# A helical minibinder against a DUF3145 family protein

Our target was a DUF3145 family protein from an Actinomycetota bacterium, with this sequence: MRLANPGAAMKTLPVVGYGQAHGYLCIHSAPRVMAKNIEWSLDEALGHPCNLKWSLQSLNPGGLRCELTWNGPIGTSSRLASALRGWHYLIFELHEVATQGGEDVMYMHTPELGLFHSTVGPHGDLLINENQIKRVLQENLSTSKIVEELENFVGKTWDNALEPFRLGREKSLAATDKLSV

The site was a helical stretch together with a neighboring loop. Facing it was a 65-residue minibinder, which began as: DSEEEEKKYKRANEVFDEFKEAFREAKEEGDEEEIEKLKDQFLHFLKQLNPSLYAEFYKMFQELL

Co-folded model of the target and the binder:
């Protein structure tokens, strides 16, 4: 399951300005030696300091994690994904919620799987390019390979890889809520 | 220009300082797998530098090994 809606509070914000969006980035794992360089790259992509708060990623010893929310023009997620794509060790997910009438954009990345990118429809359904389907049908693949390709089109393989990190985050957030009075 | 070059040097030095500390800790623990990961991560960073900075920080990297 993709992160339950980390932007629930973001969706309550008034929609202002045409062509604007808000978004959420979660870096689940980054090498500690790269944290400053990643932050500098994100600052440049955003056009202002992001002031990341890094913490230890218990699921990947020696790794750091962080989260970032932002408001800005539609397409900011593309710049962020481009900034992060060169760091092959990163585990991250990125979601851009378009303002009224637009489509959301989602990215997921792991070192083993690479970058997943898709548009998300208004009900949370991933949109699949017709030509991808046609290619798979024309390639004379085994049944198991066809299933594998279809699962990749919907990001299932990335969702499976990210699930432990998503569950760990949810447990951490739940524990914090219990400690508050 | 010289301000931009100074900025690039400072940033490279900050990354090298992070590498040095992580490398020292990995050596103290005898964690050979982490040592190799750190080397690869730092070399990946070096390839993004201009030739002058690459040469300088690669030499510093080798002296640390």
């Amino acid at each position: 399951m993709r992160l339950a809606n980390p932007g629930a509070a973001m969706k309550t914000l008034p929609v202002v300005g045409y062509g604007q969006a808000h978004g959420y980035l979660c870096i689940h794992s980054a090498p500690r030696v790269m944290a400053k360089n990643i932050e500098w790259s994100l600052d440049e992509a955003l056009g202002h300091p992001c002031n990341l708060k890094w913490s230890l990623q218990s699921l990947n010893p020696g790794g750091l994690r962080c989260e970032l929310t932002w408001n800005g023009p539609i397409g900011t997620s593309s710049r962020l994904a481009s900034a992060l794509r060169g760091w092959h060790y990163l585990i991250f997910e990125l979601h851009e919620v378009a303002t009224q009438g637009g489509e959301d954009v989602m990215y997921m990345h792991t070192p083993e799987l690479g970058l997943f990118h898709s548009t998300v429809g208004p009900h949370g359904d991933l949109l699949i390019n017709e030509n991808q389907i046609k290619r798979v049908l024309q390639e004379n693949l085994s049944t198991s390979k066809i299933v594998e390709e279809l699962e990749n089109f919907v990001g299932k393989t990335w969702d499976n890889a990210l699930e432990p990190f998503r569950l760990g985050r949810e447990k951490s957030l739940a524990a914090t809520d219990k400690l508050s009075v | 220009d010289s301000e931009e070059e100074e900025k690039k040097y400072k940033r490279a030095n900050e990354v090298f300082d992070e590498f040095k500390e992580a490398f020292r800790e990995a050596k103290e623990e005898g964690d050979e797998e982490e040592i190799e990961k750190l080397k690869d991560q730092f070399l990946h960073f070096l390839k993004q530098l201009n030739p002058s900075l690459y040469a300088e920080f690669y030499k510093m990297f080798q002296e640390l090994l």

Let me walk you across that site. The target's helical stretch presented R32, V33, M34, K36, N37, W40 and E44, just after P31 on a strand, while its loop supplied G86, W87, H88 and Y89. The binder's helix 1 lay along the helical stretch, and its helix 2 reached across to the loop.

All the structures and binding outcomes here were computed, and none was measured. Each mutant was made from the best design so far, the current lead, and compared with it.

## The charged face of helix 1, and a binder loop

We began with R11K, E14L and V15P. All three original binder residues rested against the target's W40, and R11 and E14 also formed salt bridges with its E44 and K36, respectively. This mutant was predicted to be very harmful. No reliable binding pose emerged, so there were no new contacts to read. Proline lacks the backbone NH that a helix relies on, which made V15P a natural suspect, though the other swaps may have contributed.

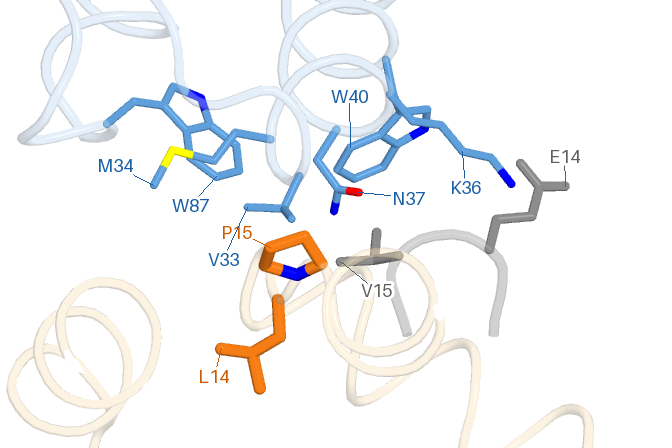
V15P and E14L near target V33, M34, K36, N37, W40 and W87, with old side chains in gray, new ones in orange and target residues in blue. Throughout, dashed lines are the polar contacts of just the one model drawn; the text goes by what most predictions agree on, which may be fewer bonds.

Next came N50T, in a binder loop where the asparagine had no consistent contact with the target. The swap was predicted to be harmless, with no real gain, and was not kept. Threonine stayed clear of the target too, which probably explained the indifference, although binder Q48 picked up a hydrogen bond to target N37.

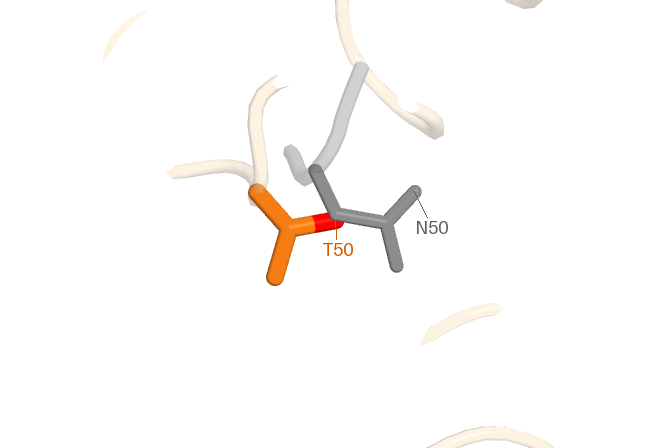
N50T, with no target residue near enough to be drawn.

Back on helix 1, R11E, E14W and E25S replaced the salt-bridge partners of target E44, K36 and R32. The old R11 and E14 had also leaned on target W40. The combination was predicted to be severely harmful, and the binder could not be placed with confidence. Plausibly, it was costly to give up those charge pairs together while setting a glutamate opposite the target's E44.

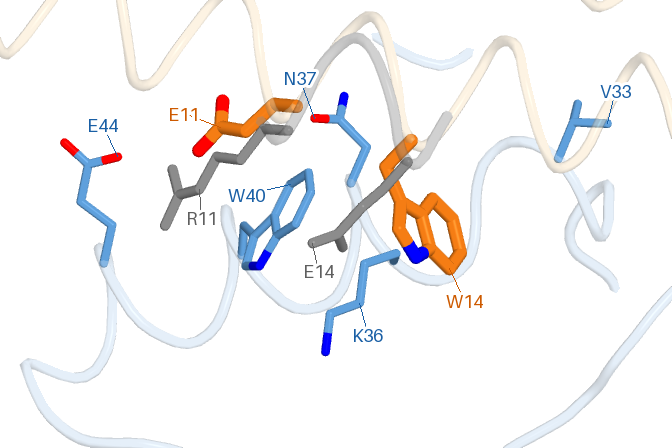
E14W and R11E beside target V33, K36, N37, W40 and E44.

Another mutant combined R11N, E25R and D40K. In the current lead, R11 met target W40 and E44, E25 paired with target R32, and D40, on helix 2, grazed target Y89. These swaps were predicted to be very harmful, leaving no dependable pose. Asparagine could not supply arginine's charge, and R25 may have repelled the target's R32, but neither effect was isolated.

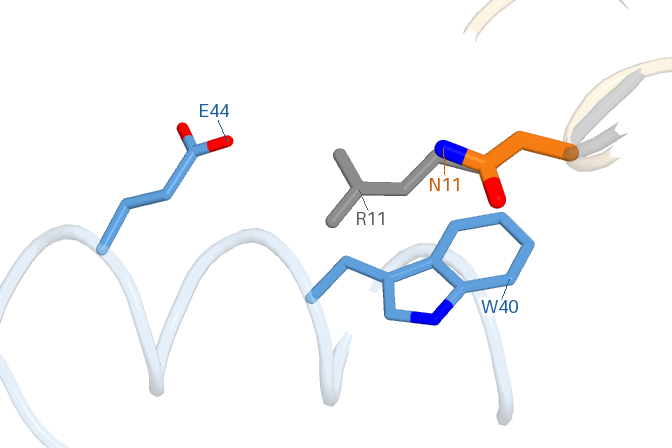
R11N laid onto the earlier design's pose, with target W40 and E44.

## Along the target helix, from R32 to W40

Now consider D1S, E21S and A22L. The binder's D1 sat at the chain's tip without a steady partner. On helix 1, E21 brushed target R32, and A22 just reached target R32 and V33. This mutant was predicted to be harmless but no better, so the current lead stood. Neither serine engaged the target. Leucine settled against target R32 and V33, and binder H44 gained packing on target Y89, while binder E25 lost its salt bridge. The gains and the loss may have cancelled.

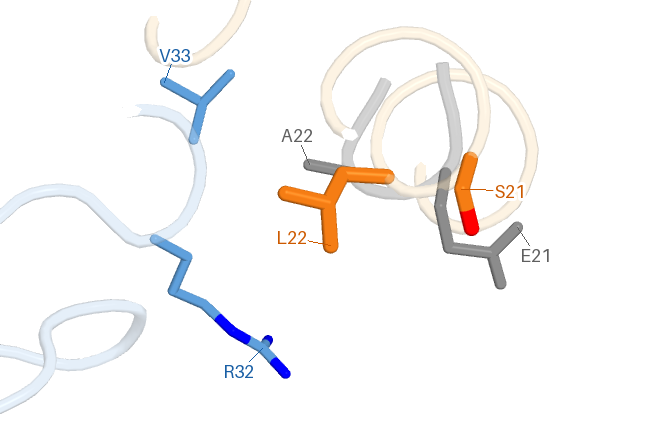
A22L and E21S next to target R32 and V33.

We then had E14M, V15Y and L38P. Binder E14 had paired with target K36 and, like V15, lain against target W40, while L38 on helix 2 had skimmed target V33. The set was predicted to be highly harmful, and its binding geometry was uncertain. Proline may have distorted helix 2, and the lost charge or a bulky ring at position 15 could have added to the trouble.

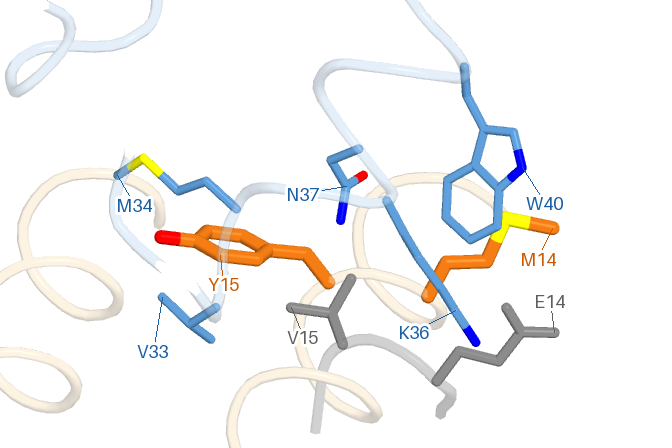
V15Y and E14M among target V33, M34, K36, N37 and W40.

What about E18R, E25P and L38H? Binder E18 had rested on target V33 and formed a salt bridge with K36, E25 had paired with target R32, and L38 had lightly touched target V33. Together the swaps were predicted to be very harmful. Without a trustworthy pose, we could only infer a cause: an arginine facing the target's positive K36, a proline in helix 1, or a more polar side chain near the target's valine.

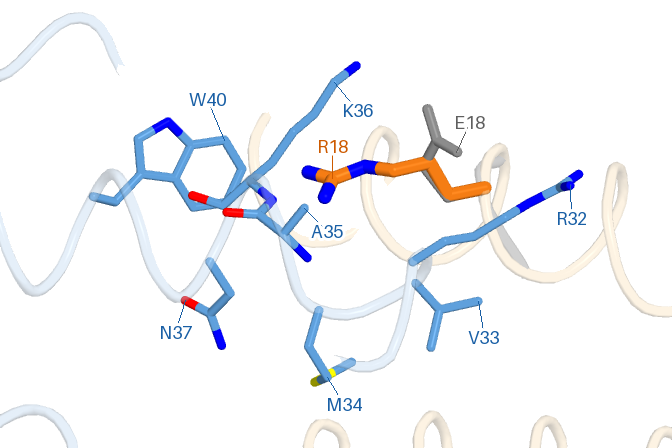
E18R laid onto the earlier design's pose, with target residues including R32, V33, K36 and W40.

The single swap A22Y put a ring where alanine had only just reached target R32 and V33. It was predicted to be harmless, offered no clear advantage and was left behind. Tyrosine packed on both residues, and the salt bridge to target R32 passed from binder E25 to binder E34. Binder E18 added packing on target K36, and binder K37 hydrogen-bonded to the backbone of target P61. As with leucine, this edge seemed to accommodate bulk without rewarding it.

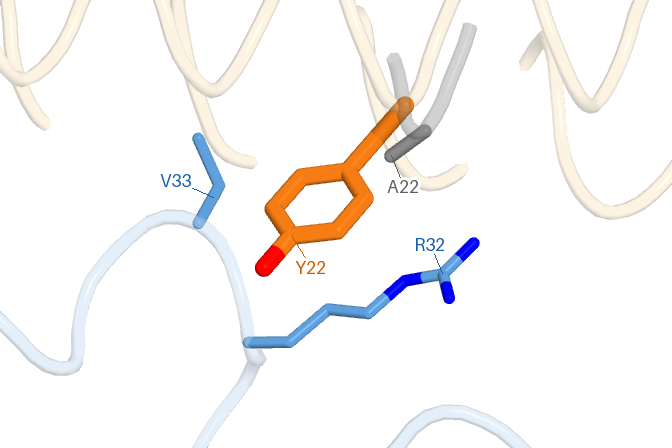
A22Y alongside target R32 and V33.

## Around K36, N37 and W40

R11N, E14Y and Q48Y arrived together. Binder R11 and E14 had flanked target W40 while pairing with its E44 and K36, and Q48, on helix 2, had made glancing contact with target N37 and W87. This mutant was predicted to be harmful. Its pose was unreliable, so the contacts could not tell us which swap was responsible.

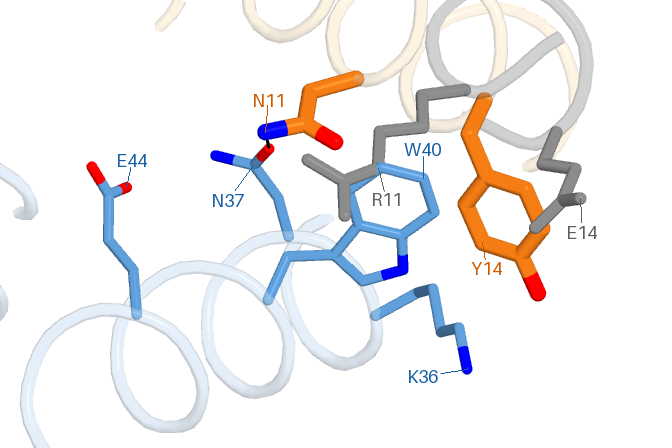
E14Y and R11N near target K36, N37, W40 and E44.

Then came E14Y alone, replacing the glutamate that paired with target K36 and touched W40. It was predicted to be very helpful, and this mutant became the current lead. Tyrosine packed against both of those target residues. Elsewhere, binder F19 gained packing on target V33 and M34, binder H44 hydrogen-bonded to target Y89, and binder Q41 came off target V33.

A broad ring can cover both a tryptophan and the hydrocarbon stem of a lysine, and here that was apparently worth more than an exposed salt bridge. The result also pointed to R11N, Q48Y or both as the problem in the preceding mutant.

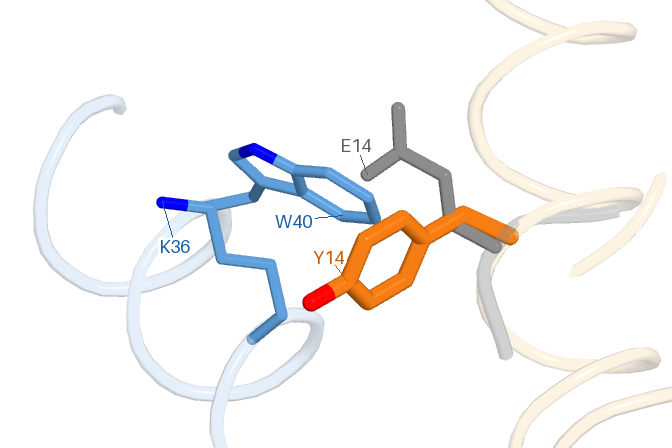
E14Y with target K36 and W40.

## Helix 2 and the rim near P31 and R32

With Y14 carried forward, the next swaps were A22I, E25D and D40N. Binder A22 still grazed target R32 and V33, E25 paired with that arginine, and D40 now hydrogen-bonded to target H88. The mutant was predicted to be strongly harmful.

Isoleucine packed on target R32 and V33, but the shorter D25 found no steady partner, and N40 merely brushed target Y89. Binder F45 gained contact with target W87, while binder E18 left target V33, F19 left target M34, and H44 lost its hydrogen bond to target Y89. Losing the E25 salt bridge had been tolerated before, so the cause may have been the accumulated losses, or the fit of a branched isoleucine in the helix.

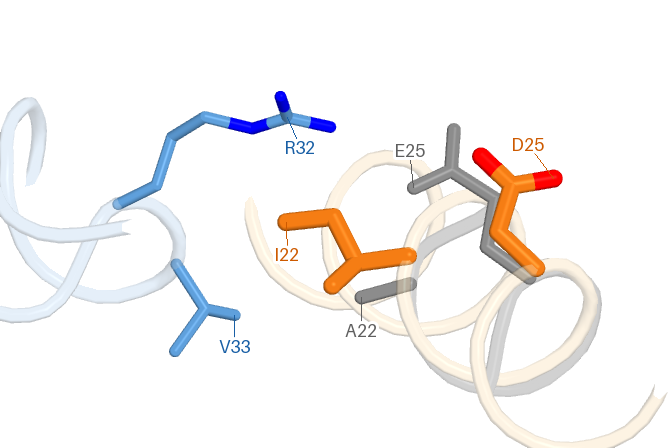
A22I and E25D beside target R32 and V33.

E4A, Q41I and Q48H followed. Binder E4 had no regular target contact. On helix 2, Q41 lay against target P31 and Y89, and Q48 hydrogen-bonded to target N37. This combination was predicted to be helpful, and all three swaps joined the current lead.

Isoleucine kept the glutamine's partners and added target M34, histidine packed on target W87, and A4 remained off the interface. Binder F19 gave up its packing on target V33 and M34, and H44 its hydrogen bond to target Y89. A nonpolar side chain probably suited the proline, methionine and tyrosine around position 41, and a histidine ring could suit tryptophan, but no swap could take the credit alone.

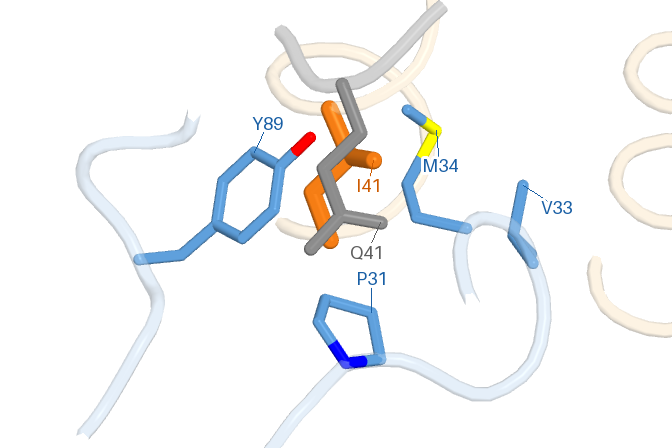
Q41I among target P31, V33, M34 and Y89.

On that background came A22Y, F23Y and E29A, all in helix 1. Of the original residues, only A22 touched the target, lightly, at R32 and V33. The swaps were predicted to be harmless, with little net change, and were not retained. Y22 packed on those same residues and binder L38 settled onto target V33, while Y23 and A29 made no lasting contact. Again, extra packing here seemed to buy little.

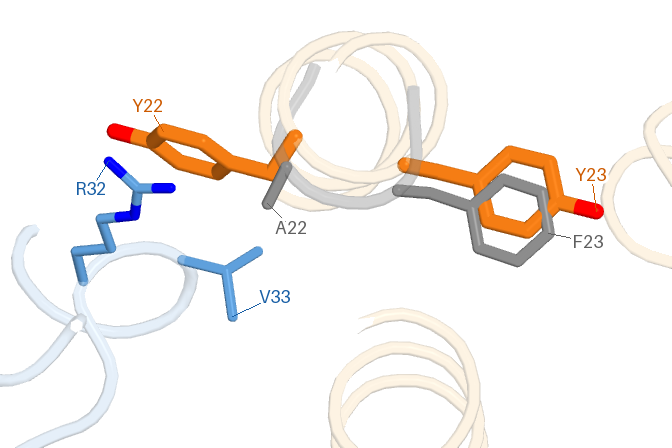
A22Y and F23Y near target R32 and V33.

K37R changed a helix 2 lysine that had no steady partner on the target. This swap was predicted to be harmless, and the current lead stayed as it was. Arginine just reached target P31 and G62, presumably too lightly to matter, and the charge was unchanged.

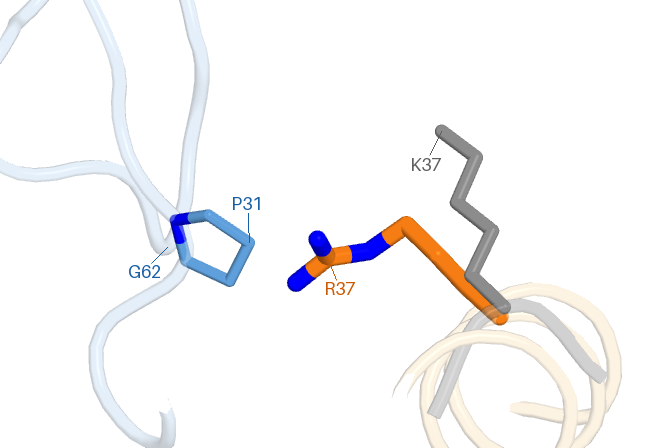
K37R with target P31 and G62.

Now take F19Y, E21G and L38F. In the current lead, binder F19 and L38 each skimmed target V33, and E21 had no consistent contact. The mutant was predicted to be very harmful and was set aside.

Y19 still only grazed target V33, whereas F38 packed against it. Binder V15 gained packing on target W40, and binder K37 and D40 engaged target Y89. However, binder E18, F45 and H48 lost their packing on target V33, M34 and W87, respectively. Larger side chains may have shifted the helices, and glycine may have loosened helix 1.

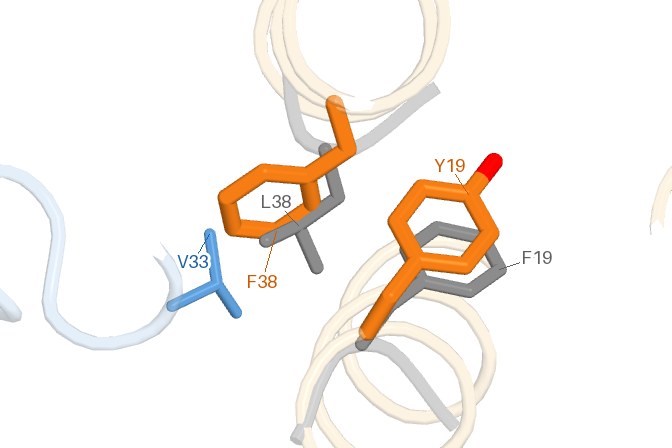
L38F and F19Y next to target V33.

## The interface as a whole

The best design overall carried E4A, E14Y, Q41I and Q48H. Together these swaps were predicted to be very helpful relative to the start, and the interface was modelled with confidence. Its sequence was: DSEAEEKKYKRANYVFDEFKEAFREAKEEGDEEEIEKLKDIFLHFLKHLNPSLYAEFYKMFQELL

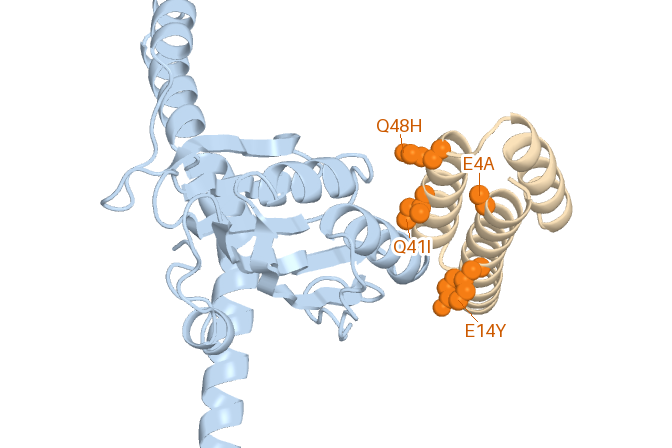
The whole final complex, with the target in pale blue, the binder in pale orange and side chains that differ from the start as orange spheres.

So what did this target want? On binder helix 1, the predictions favored tyrosine at 14 against target K36 and W40, the only gain traced to a single swap. Around it, the best design kept a long positive side chain at 11 for target W40 and E44, a compact valine at 15 against target N37, and glutamates at 18 and 25, meeting target V33 and R32.

On helix 2, they favored a design with nonpolar I41 against target P31, M34 and Y89, followed by a run of rings. Binder H44 hydrogen-bonded to the backbone of target G86 and packed on its W87 and H88, F45 covered target M34, N37 and W87, and H48 met target W87. Positions 44 and 45 were never varied, so their case rested on modelled contacts alone.

Extra bulk at binder position 22 brought no predicted gain. The predictions disfavored mutants that put proline or glycine into the helices, replaced binder R11 or L38, or set like charges opposite target R32, K36 or E44. Those changes always came with other swaps, so take each as a likely thing to avoid.